A phenylalanine on a helix, with both aliphatic and acidic side chains nearby, marks this site on an HPt domain-containing protein from Sulfitobacter. The binder is a nanobody, numbered sequentially along its chain rather than by an antibody scheme. All structures and effects on binding described here come from computation, not experiment.

Target sequence: MIDWEQVATLQTAVGRDDFSTIMCVFFKEVEEANAQLTMDVTTDQFRDILHFVKGSALSVGFVELSEQCAQAEGNFAGSQQITSFWKEILTSYEKSKEHFLSNTETCSAPIEQIEPRFRHS

Starting nanobody: EVQLLESGGGEVQPGGSLRLSCAASGFTSMSPPMSWYRQAPGKQREWVSIITILGRTYYAESVKGRFTISRDNAKNTLYLQMSSLRAEDTAVYYCARGRSLFGEVDDEDDVGYWGQGTLVTVKP

Predicted complex (target, then binder):
Amino acid sequence: MIDWEQVATLQTAVGRDDFSTIMCVFFKEVEEANAQLTMDVTTDQFRDILHFVKGSALSVGFVELSEQCAQAEGNFAGSQQITSFWKEILTSYEKSKEHFLSNTETCSAPIEQIEPRFRHS
Amino acid sequence: EVQLLESGGGEVQPGGSLRLSCAASGFTSMSPPMSWYRQAPGKQREWVSIITILGRTYYAESVKGRFTISRDNAKNTLYLQMSSLRAEDTAVYYCARGRSLFGEVDDEDDVGYWGQGTLVTVKP
């Protein structure tokens, strides 16, 4: 689910405060991607989201989430599958986030307190 | 569809200033690192500046103190403020963006998206 060696490596590399900020940004960005996917998205937009979450998740140690994004990227055939693949990915994300926050005091804000999707409209 | 579109290029006298803009559209996030690159005629494309996920800025030695990179997430726009321009700054300037929150887009191999480029000419 989580590669705790990668988490420790990142935290050491950037420092505690920067690590906290990075994790808050990561959570915000995944949840904004989720909000965008409740609207009509193209297959190109979905591939961009998958690639974005895959690379970001790997870097922060969310290895299960990264693998699920990679599997969707490889197996995704058309727009009718977007909701099905994303539901599985979001389940992995939510489990991993809950587990992460249980084992760290980094970025403990509840999901509903993360900034709204349309901040700059 | 995702797109990066540069603007603000043109002709300028030595010592002059220009502000380049890069409008980003279709992306789910503006948080990934973004960079400016440039390519002078007959030369390899070279890195100019980066702004990271944390908002930290770094510059190639040749432009330090003269160029300033910034980003306005509300407008989905990256900027390069260029001042004290020299003839050797003549190039096509490209906007570049990573595909994830982490990716050192000061290395072309890590760039996920490129703009079309905008020409800056510094007349002697």

That phenylalanine is target F52, and in the starting design it touches binder S29, P32 and L101. CDR1 also hydrogen-bonds to target E29, CDR2 lies along target D18 to V25, and CDR3 reaches across target H51 to V60. Each design is made from the best design so far and compared with it, and its mutations carry forward only if it ranks higher.

L54S+D107S ranks lower than the start. Binder L54 in CDR2 rests against target D18, T21 and I22, while D107 in CDR3 has no lasting contact. The variant cannot be placed reliably, but losing leucine's nonpolar bulk is the likelier cause.

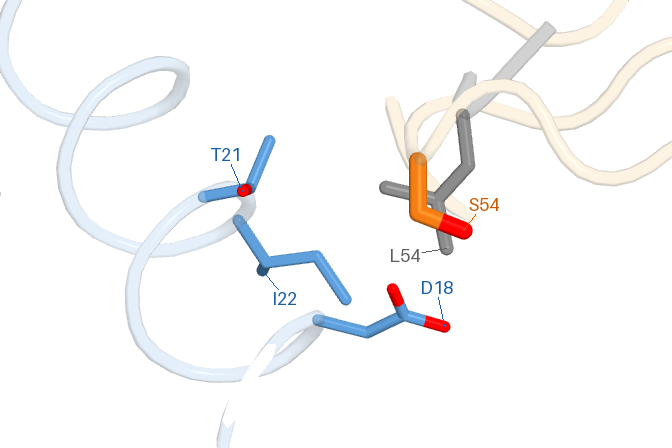
L54S beside target D18, T21 and I22, with the old side chain gray, the new one orange and target residues blue. Here and below, any dashes link polar atoms that lie close in one sampled model; the discussion ignores those that don't recur across predictions.

With R99H+F102Q, predicted binding is weaker. In CDR3, R99 lies against target H51, and F102 covers target I22, S59 and V60. Polar glutamine probably suits that largely hydrophobic patch poorly, although the new pose is uncertain and the histidine may contribute.

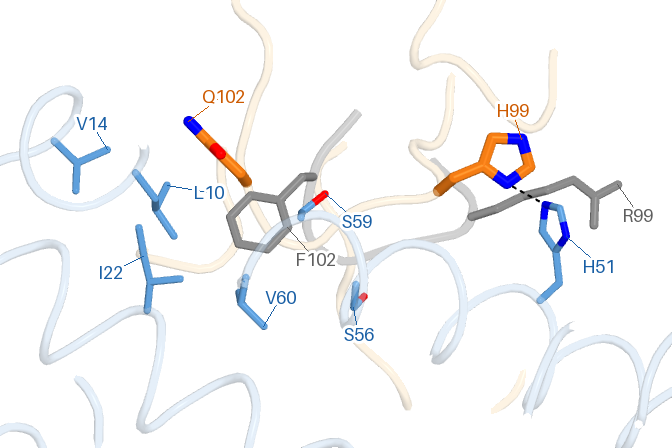
R99H+F102Q with target I22, H51, S59 and V60 among the residues shown.

L54Y+S100T gives a predicted loss. Tyrosine may be too bulky for leucine's place against target T21 and I22. Binder S100 in CDR3 sits against target G55 and S56, where an extra methyl group could also crowd the helix. Without a dependable pose, neither explanation can be singled out.

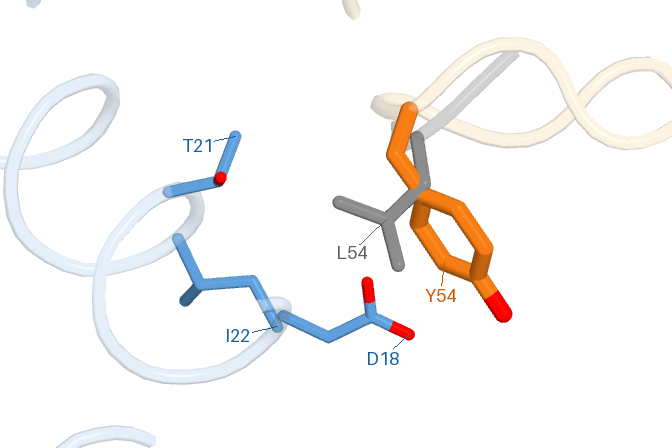
L54Y laid onto the earlier pose, beside target D18, T21 and I22.

F102L+D106S ranks about level with the start and is not kept. Binder L102 still touches target I22 and S59 and trades V60 for L10, while binder S29 slips away from target F52. Position 106 in CDR3 makes no steady contact either way. Another sizeable hydrophobic side chain therefore seems able to stand in for the ring at 102.

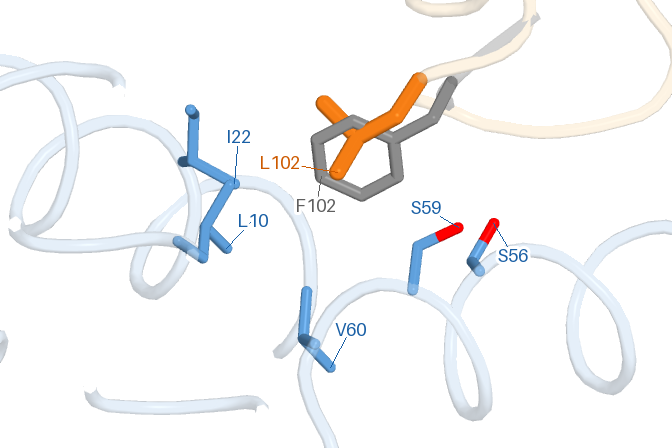
F102L among target L10, I22, S56, S59 and V60.

S31N+E104D leaves predicted binding essentially unchanged, so the start remains the best design so far. Binder S31 in CDR1 hydrogen-bonds to target E29, and E104 in CDR3 has no regular partner. Both swaps preserve the general chemistry, but the model is too uncertain to show whether asparagine keeps the bond.

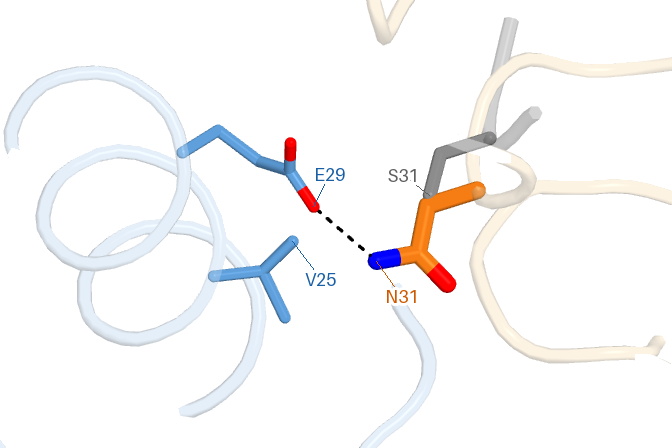
S31N next to target V25 and E29.

Predicted binding weakens with T28W+S29K+F102Q. In CDR1, T28 touches target Q36 and I49, and S29 hydrogen-bonds to target E29. Lysine could in principle pair with that glutamate, but no reliable pose emerges. The two larger side chains may fit badly, and the design again puts glutamine at the hydrophobic position 102.

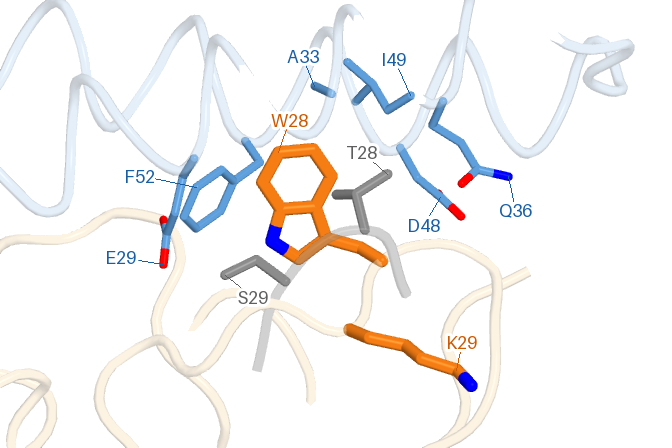
T28W+S29K near target E29, Q36, I49 and F52.

P32I+R99K ranks higher and becomes the best design so far. Binder I32 in CDR1 keeps proline's contact with target F52, and K99 keeps arginine's with target H51, but the pose shifts. Binder F27 now meets target I49 and F52, and framework residue V2 gains a backbone hydrogen bond to target D48. Binder T28 and S29 let go of target I49 and F52, respectively. Replacing the rigid proline may let CDR1 settle differently, though the two mutations are not tested separately.

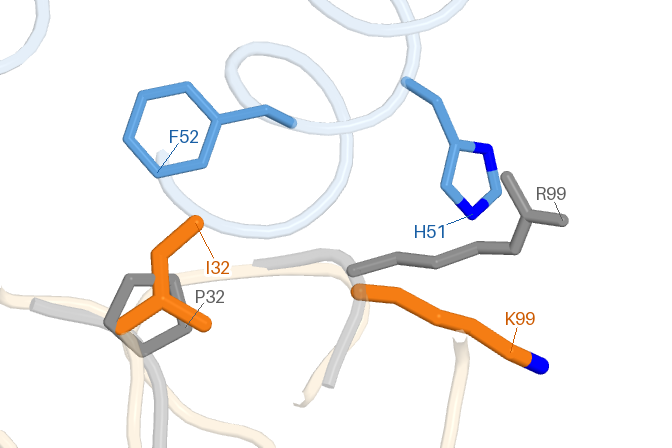
P32I+R99K against target F52 and H51.

S29Y+I32R+L54K brings a large predicted loss. It replaces the serine bonded to target E29 and puts charges at two nonpolar contacts, binder I32 on target F52 and binder L54 on target T21 and I22. The cost of burying those charges plausibly outweighs any attraction to target D18, but the new contacts cannot be trusted.

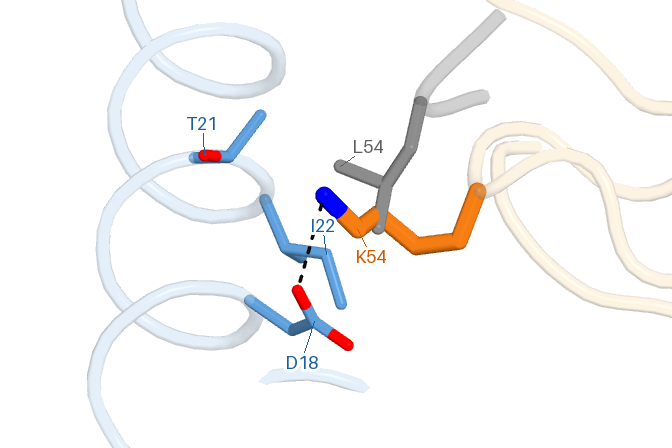
L54K beside target D18, T21 and I22.

For S29F+I53L+E104D, predicted binding is much stronger, and all three mutations carry forward. Binder F29 gives up serine's hydrogen bond to target E29 and takes over from binder F27 against target I49 and F52. Target E29 gains a backbone hydrogen bond from binder M30, and binder T28 now bonds to target Q36. In CDR2, position 53 moves from target V25 to I22, while binder D104 has no steady contact. An aromatic ring on the hydrophobic patch, with the glutamate still satisfied, is an attractive explanation, but L53 may share the credit.

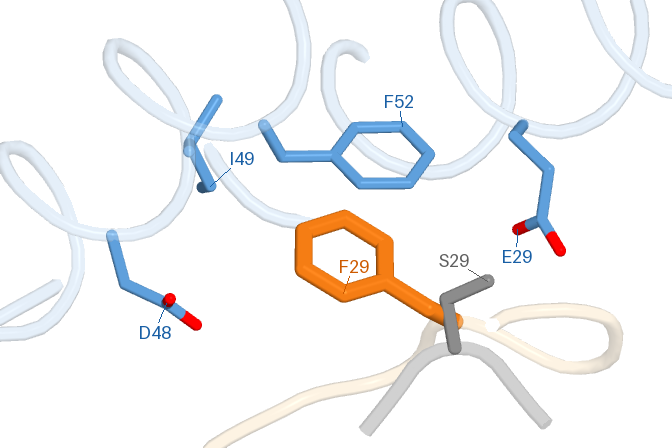
S29F with target E29, D48, I49 and F52.

T28L+F29W+I32L ranks far below this new best design so far. Leucine at binder position 28 cannot make threonine's side-chain hydrogen bond to target Q36, and the other two mutations reshape both CDR1 contacts with target F52. The pose is unresolved, but the result suggests that hydrophobicity alone is not enough in this loop.

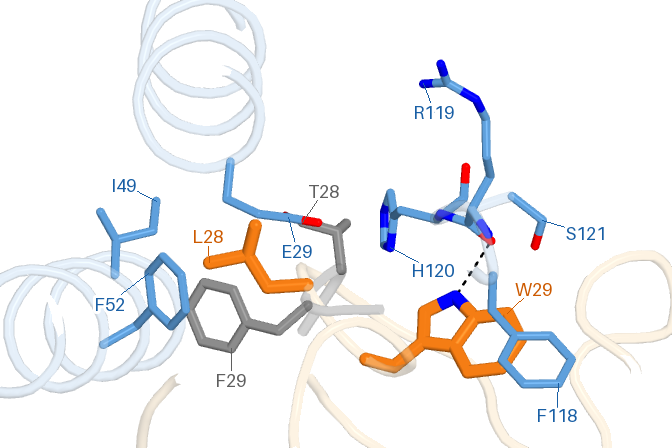
T28L+F29W with target E29, I49, F52 and the stretch from F118 to S121.

F29M+S100W+L101I has weaker predicted binding. The nanobody adopts a different pose, in which W100 lies against target I22, V25 and S56 and makes backbone hydrogen bonds to S56 and S59. Binder M29 and I101 hold no steady contacts, whereas F29 covers target I49 and F52, and L101 covers target V25, F26, F52 and S56. The tryptophan's new contacts apparently fail to make up for those lost.

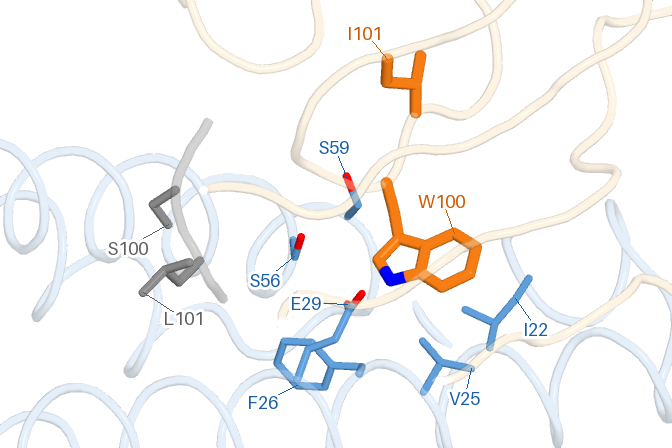
S100W+L101I with the old binder laid onto the new pose, near target I22, V25, F26, S56 and S59.

A large predicted loss follows G26E+T28S+Y113L. Binder G26 in CDR1 only grazes the target, and its replacement gains a hydrogen bond to target Q45, while binder S31 gains one to target E29. However, binder S28 loses target Q36, L113 in CDR3 loses tyrosine's hydrogen bond and packing with target D48, and binder V2 leaves D48 too. The contacts surrendered seem to be worth more than those added.

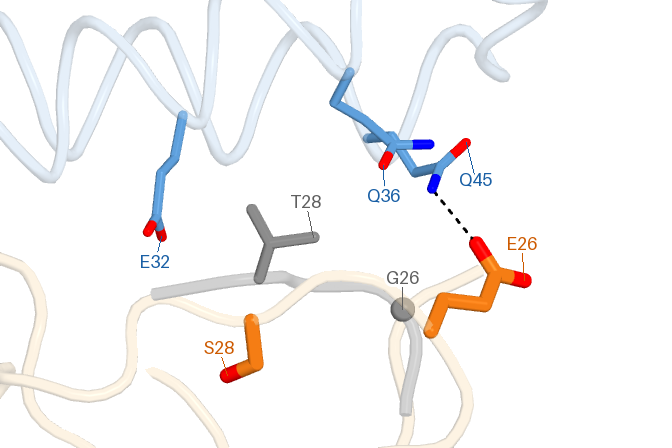
G26E+T28S near target E32, Q36 and Q45.

L54Y+R97Y ranks much lower. In the best design so far, R97 in CDR3 forms a salt bridge with target D48, which neutral tyrosine cannot reproduce. Tyrosine also again replaces binder L54 beside target D18, T21 and I22. Either change could be responsible, and the variant has no trustworthy pose to tell them apart.

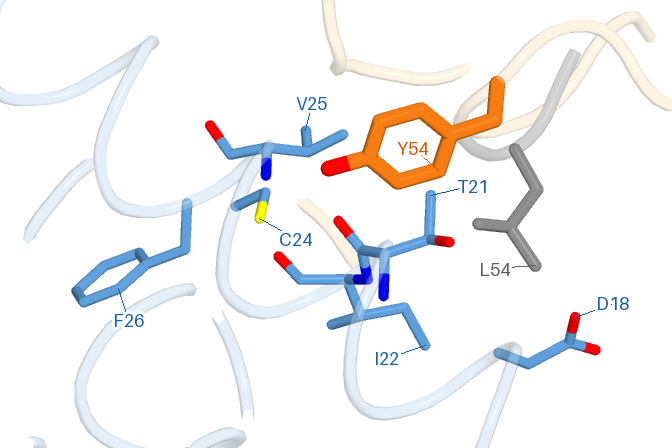
L54Y laid onto the earlier pose, with target D18, T21, I22 and C24 to F26.

Predicted binding is much weaker with F27P+I32T. Binder F27 only brushes target D48, whereas P27 rests on target Q45 and I49. Binder T32 still touches target F52, and V2 gains a backbone hydrogen bond to target D48. Yet binder R97 loses its salt bridge to that aspartate, and binder T28 and S100 lose their packing against target Q36 and F52, respectively. Proline may bend CDR1 unfavorably, and threonine offers the target's ring less nonpolar surface.

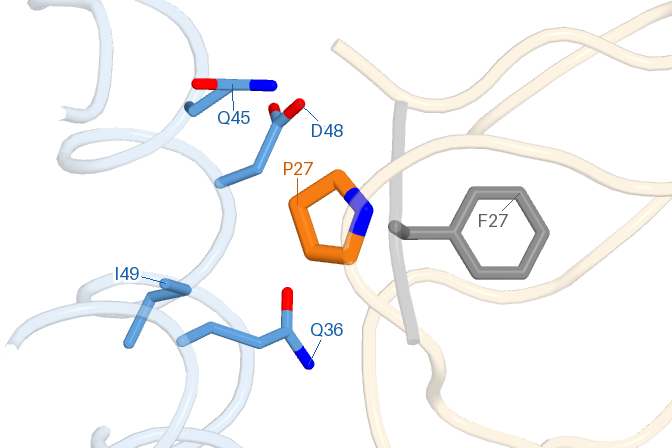
F27P beside target Q36, Q45, D48 and I49.

I32P+L53I, which restores two starting residues, ranks far lower. Binder P32 still touches target F52, and position 53 returns from target I22 to V25. Binder F29 and S31 gain contacts with target E29, but M30 loses its backbone bond there, and binder V2 and T28 lose packing against target D48 and Q36. Since F29 is still present, I32, L53 or both evidently matter, perhaps by setting how the loops lie.

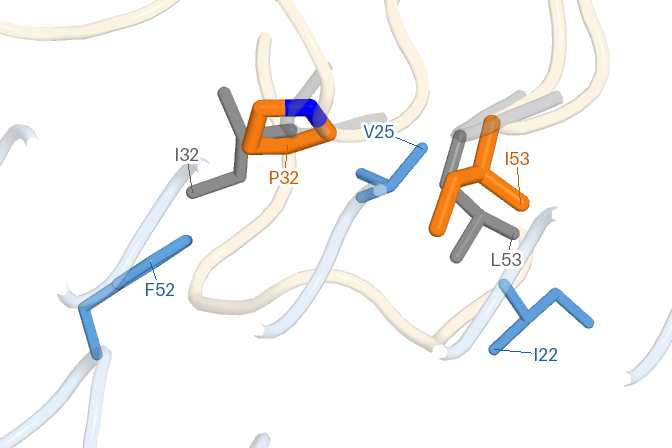
I32P+L53I with target I22, V25 and F52.

The best design overall is the start plus S29F+P32I+I53L+R99K+E104D. Its predicted binding is much stronger than that of the start, and its interface is modelled with moderate confidence.

Final nanobody: EVQLLESGGGEVQPGGSLRLSCAASGFTFMSIPMSWYRQAPGKQREWVSIITLLGRTYYAESVKGRFTISRDNAKNTLYLQMSSLRAEDTAVYYCARGKSLFGDVDDEDDVGYWGQGTLVTVKP

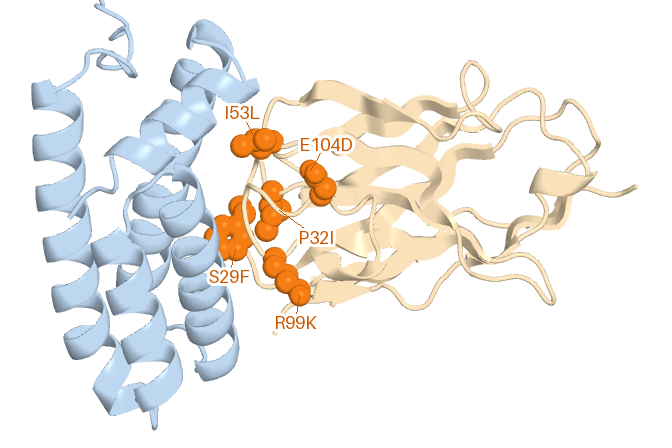
The whole final complex, with the target pale blue, the binder pale orange and side chains that differ from the start as orange spheres.

The predictions favor a binder that surrounds target F52 with well-fitted hydrophobic side chains: phenylalanine at 29, isoleucine at 32 and leucine at 101, with a small serine at 100. A second nonpolar group gathers around target I22, made of binder L53, L54 and F102, and leucine appears tolerable at 102. Polar contacts border these patches. Binder T28 bonds to target Q36, the CDR1 backbone to target E29, binder R56 to target D18, and binder R97 and Y113 to target D48, while binder K99 lies against target H51.

Because every design changes several residues at once, the cautions apply to combinations. The predictions disfavor designs that put polar or charged side chains at binder positions 32, 54 or 102, enlarge 54 or 100, replace F29, add proline to CDR1, or give up the bonds to target Q36 and D48. They favor filling both hydrophobic patches while keeping the polar border intact.